# Side-chain requirements for a nanobody against a SigE family sigma factor

A helical glutamate marked the site studied here on a SigE family RNA polymerase sigma factor from Actinomycetes, accepting hydrogen bonds from both CDR1 and CDR2 of a 115-residue nanobody. All structures and binding outcomes below were predicted by computation, and none was measured.

Target sequence: MTPSEEESFTQFVRNHADGLLRLARLLVPDAAEAEDLLQTALLRLARHWSRRLDSPEGYARTVLVNLVRDRGRRSHLVPVPVPVPAVADWGPSGADHAEAIAARAQLDQILAVLPPRQRVTVVLRVIYDLSESETAAVMRCSTGTVKSNLARGLKRVSATLTSTNTSVEELAR

Starting nanobody: QVQLQESGGGLVQAGGSLRLSCAVSGITVSDATAYWYRQAPGKQRELVAIISRLFGADYADSAKGRFTISRDNTKNTVYLQMDNLKPEDTAVYYCNAYRRRGEYWGQGTQVTVSS

Numbering runs sequentially along each chain and follows no antibody scheme. The glutamate was target E134, engaged by binder T33 and S52. Nearby, CDR2 lay against the target's helices, while CDR3 met its loop at D129, L130 and S131. Each round altered the running best, initially the starting nanobody.

## 1. L54->S

The predicted effect of L54->S on binding was a large reduction. This CDR2 leucine had rested against target R61 and Y128, its backbone hydrogen-bonding to R61. The variant had no reliable pose, but serine was probably too small and polar to cover the same surface.

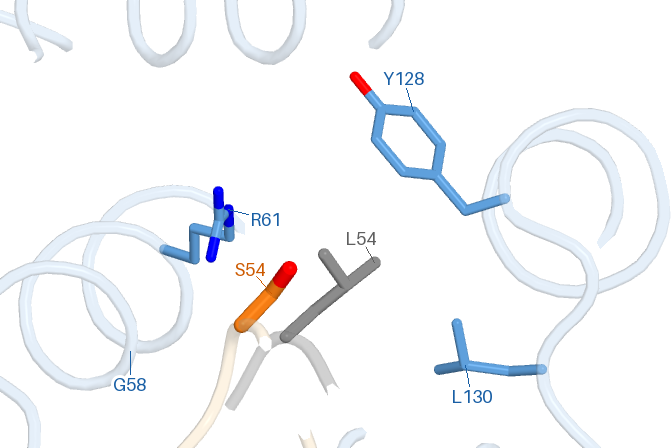
L54->S overlaid on the earlier pose near target R61 and Y128, with the old side chain gray, the new one orange and target residues blue. Each close-up shows one of several predicted models, with close polar atoms joined by dashes; a bond that most other predictions lack is treated as absent in the text.

## 2. R53->V

R53->V greatly weakened modelled binding. In CDR2, R53 had donated a hydrogen bond to the backbone of target Y128. Valine's short, nonpolar side chain cannot do so, which may explain why the complex could no longer be placed with confidence.

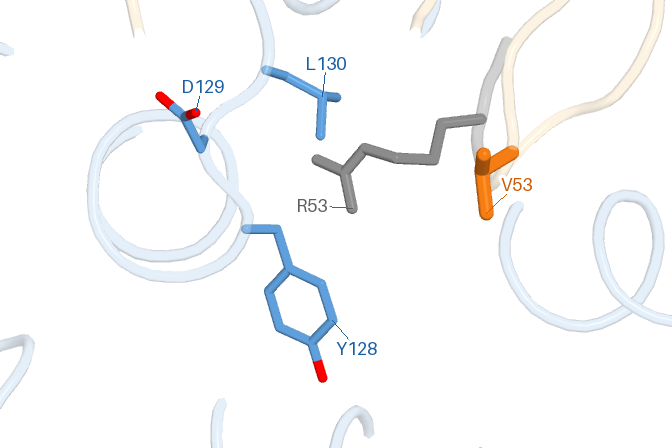
R53->V superimposed on the earlier pose beside target Y128, D129 and L130.

## 3. T33->D + Y98->N

When introduced together, T33->D + Y98->N severely impaired predicted binding and left the pose uncertain. T33 in CDR1 had touched and hydrogen-bonded to target E134, while Y98 in CDR3 had covered target D129, L130 and S131. Aspartate might repel E134, and asparagine lacks the ring's broad surface, but the two effects could not be separated.

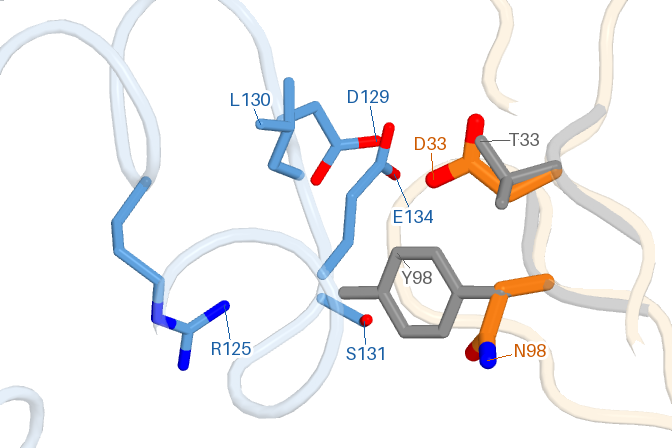
T33->D + Y98->N laid onto the earlier pose near target D129, L130, S131 and E134.

## 4. F55->W

Computational assessment placed F55->W below the running best. F55 in CDR2 had occupied a largely nonpolar pocket formed by target R61, T62, V65, L124, L130 and V138. Tryptophan kept most of these neighbours and reached Y128 but lost V65, while binder S52 settled against target E134. The larger ring seemed to fit the pocket less well.

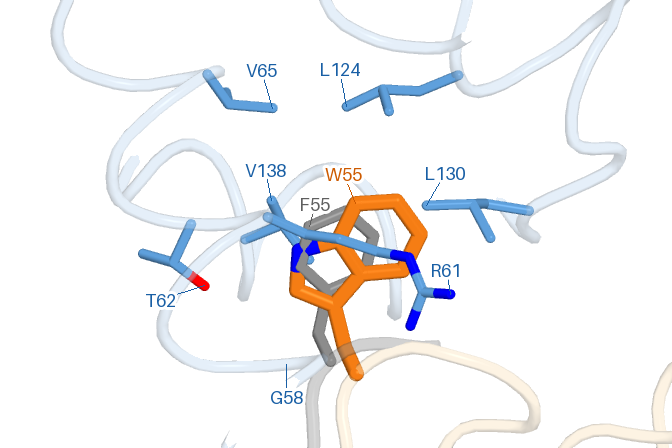
F55->W among target R61, T62, V65, L124, L130 and V138.

## 5. F55->I

Judged against the running best, F55->I brought a steep fall in expected binding, with no dependable pose. Isoleucine preserved the hydrophobic character, but its shorter, branched shape probably could not span the pocket from target V65 to V138 as the phenyl ring had.

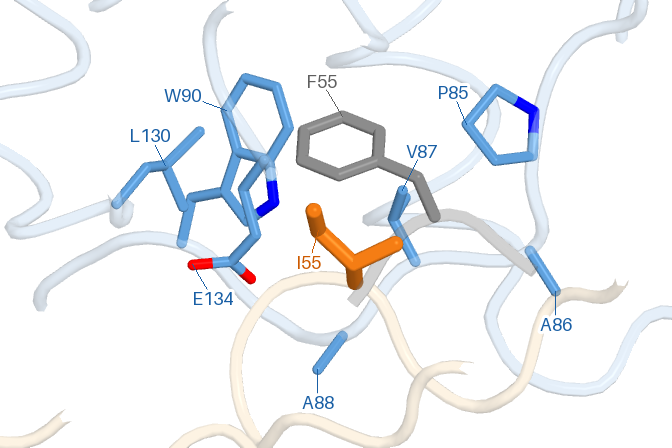
F55->I with target residues including W90, L130 and E134.

## 6. F55->N

F55->N also weakened predicted binding sharply, and no convincing complex emerged. A small amide would leave the pocket underfilled and poorly satisfy its own hydrogen-bonding needs among target V65, L124 and L130. The position appeared to require phenylalanine's shape as well as its hydrophobicity.

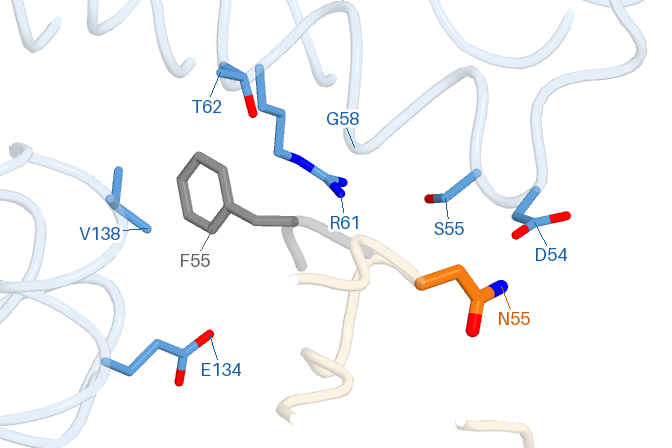
N55 from F55->N overlaid on the earlier pose near target R61, T62 and V138.

## 7. D58->Y

When introduced into CDR2, D58->Y improved computed binding and became the running best. The aspartate had only grazed target R140, whereas tyrosine lay against target A137 and V138, and binder S52 gained packing against target E134. Covering this small nonpolar patch with a ring plausibly accounted for the gain.

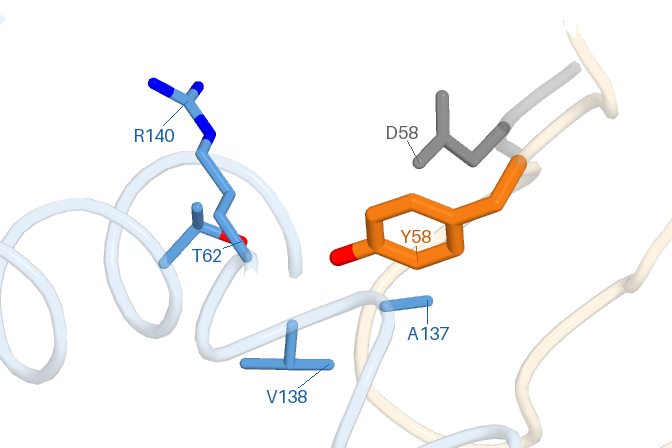
D58->Y beside target A137, V138 and R140.

## 8. Y35->N + L54->F

The prediction for Y35->N + L54->F placed the pair above the running best, and both were carried forward with Y58. In CDR1, position 35 exchanged a hydrogen bond to target S131 for one to S133. F54 retained the leucine's contacts with target R61 and Y128 and extended to L23 and L130, while binder I50 came against target S133 and E134. A broader ring and a shorter polar residue may have allowed a closer fit, although neither change was tested alone.

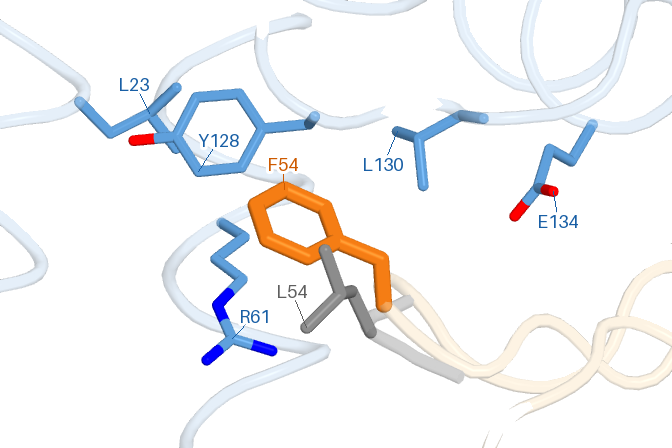
L54->F among target L23, R61, Y128 and L130.

## 9. Y58->D + Y98->N

The modelled effect of Y58->D + Y98->N was a large reduction in binding. D58 formed a salt bridge with target R140 but abandoned A137 and V138, and binder K64 came close to the like-charged R140. By this stage Y98 also hydrogen-bonded to target D129; N98 touched only S131, and the backbone bonds from binder R100 and R101 to D129 disappeared. The salt bridge evidently did not offset the combined losses.

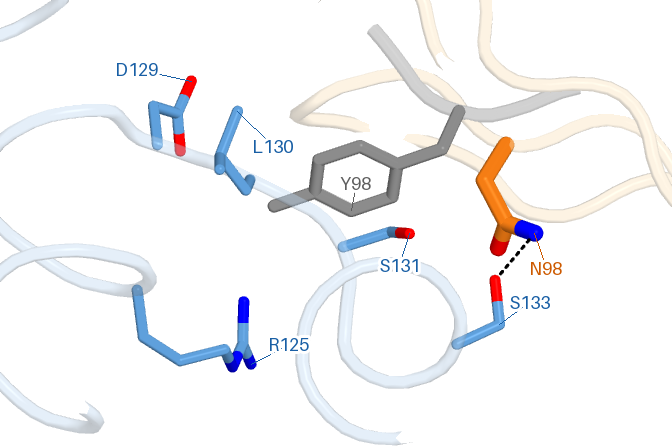
Y98->N beside target D129, L130 and S131.

## 10. S52->D + F54->M

S52->D + F54->M greatly weakened predicted binding, leaving no trustworthy pose. S52 had hydrogen-bonded to target E134, so aspartate would set acid against acid. Flexible methionine might also replace the ring poorly between target L23, R61, Y128 and L130. Either change could have been responsible.

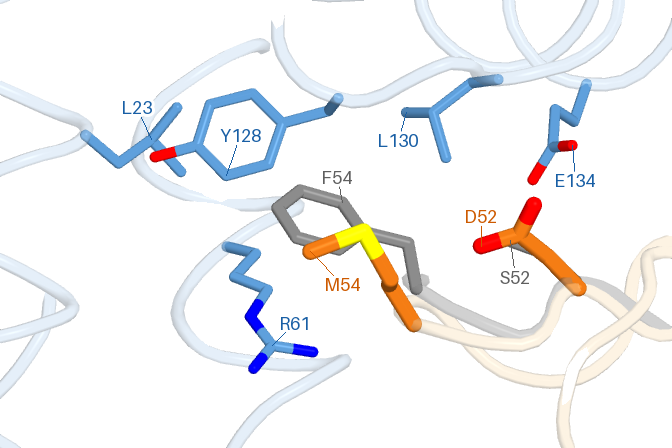
S52->D + F54->M superimposed on the earlier pose near target L23, R61, Y128 and E134.

## 11. T33->S

Introduced alone, T33->S impaired expected binding. Serine kept both the hydrogen bond and the packing with target E134, so local contacts did not explain the result. Elsewhere, binder Y37 replaced N35 as the partner of target S133, R53 lost its bond to target Y128, and F54 left target L23. Threonine's methyl group may have helped hold the interface in register.

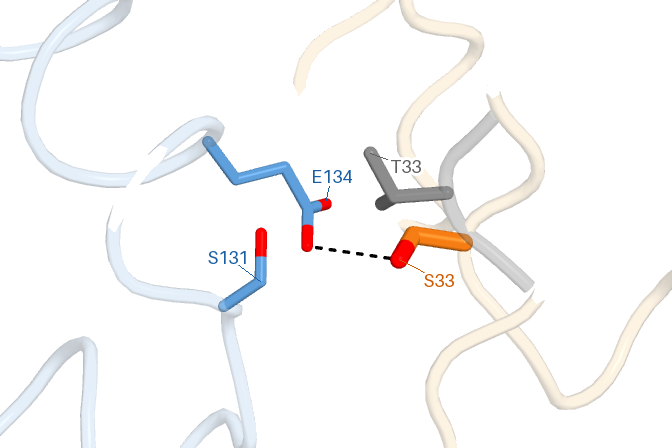
T33->S beside target S131 and E134.

## 12. N35->L + Y58->R

Modelling placed N35->L + Y58->R far below the running best. Leucine could not hydrogen-bond to target S133 and scarcely reached it, although binder Y37 took up a bond there. R58 retained target A137 but lost V138. Each side chain seemed mismatched, one nonpolar beside a hydroxyl and the other charged on a nonpolar patch, but their shares were unresolved.

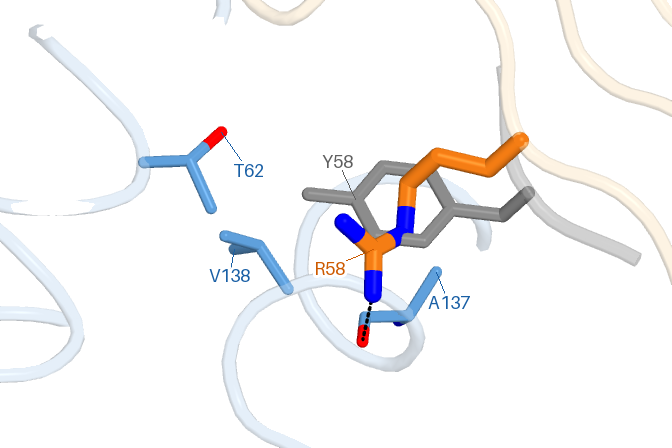
Y58->R near target T62, A137 and V138.

## 13. F54->S + R101->M

The effect of F54->S + R101->M on predicted binding was a large reduction. S54 kept the backbone bond to target R61 but lost all the ring's packing. In CDR3, M101 gave up a salt bridge to target E169 and a backbone bond to D129, merely brushing R125 and D129. Binder Y98 also lost its bond to D129, and Y37 again replaced N35 at target S133. Round 1 suggested that the serine was costly in itself, leaving methionine's contribution uncertain.

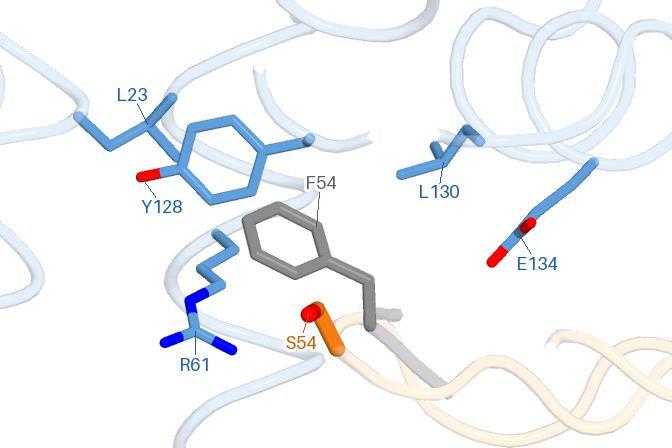
F54->S among target L23, R61, Y128 and L130.

## 14. A57->I + Y58->N

A57->I + Y58->N weakened computed binding. In CDR2, I57 reached target D54, where alanine had made no lasting contact, but N58 lost target A137 and V138 without finding another steady partner. A nonpolar contact with an acid was probably poor compensation for uncovering that patch.

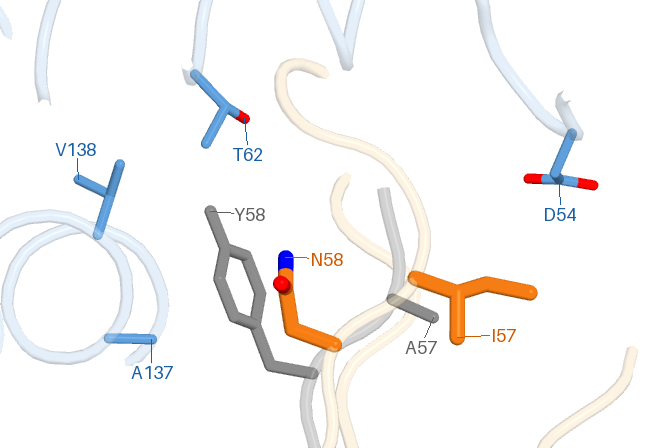
A57->I + Y58->N near target D54, A137 and V138.

## 15. Y98->E

When introduced into CDR3, Y98->E severely impaired predicted binding. Glutamate hydrogen-bonded to target S131 and S133 but lost D129 and L130, and the backbone bonds from binder R100 and R101 to D129 vanished. Because these bonds also disappeared with N98 in round 9, loss of the ring was the likelier common cause, perhaps compounded here by repulsion from D129.

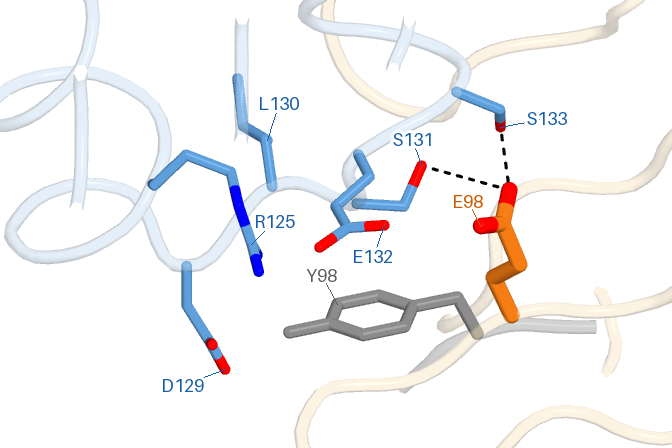
Y98->E beside target D129, L130, S131 and S133.

## The final design and the demands of the site

The best design was that of round 8, carrying Y35->N + L54->F + D58->Y. Its interface was modelled with confidence, and its predicted binding was far better than that of the starting nanobody.

Final nanobody: QVQLQESGGGLVQAGGSLRLSCAVSGITVSDATANWYRQAPGKQRELVAIISRFFGAYYADSAKGRFTISRDNTKNTVYLQMDNLKPEDTAVYYCNAYRRRGEYWGQGTQVTVSS

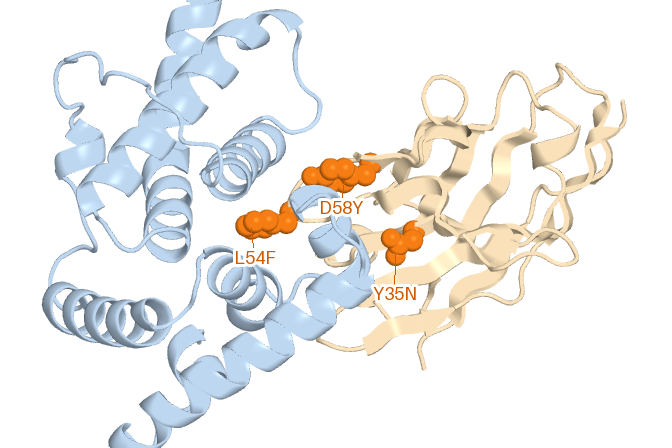
The final complex, with the target pale blue, the binder pale orange and side chains differing from the start as orange spheres.

The predictions favored an aromatic CDR2 on the target's nonpolar surfaces: F55 in the pocket lined by V65, L124, L130 and V138, F54 between L23, R61 and Y128, and Y58 over A137 and V138. In CDR3 they favored Y98 across the target's D129–S131 loop, where it appeared to support the backbone bonds of R100 and R101.

Around these rings, the preferred binder offered neutral hydroxyls, T33 and S52, to target E134 and a long donor, R53, to the backbone of target Y128 and D129. N35 faced target S133 and R101 paired with target E169, although the evidence for S52, N35 and R101 came only from paired changes. The predictions disfavored small or charged replacements for the rings, a larger or branched residue at position 55, shortening T33 or R53 and, more tentatively, acids facing target E134 or D129.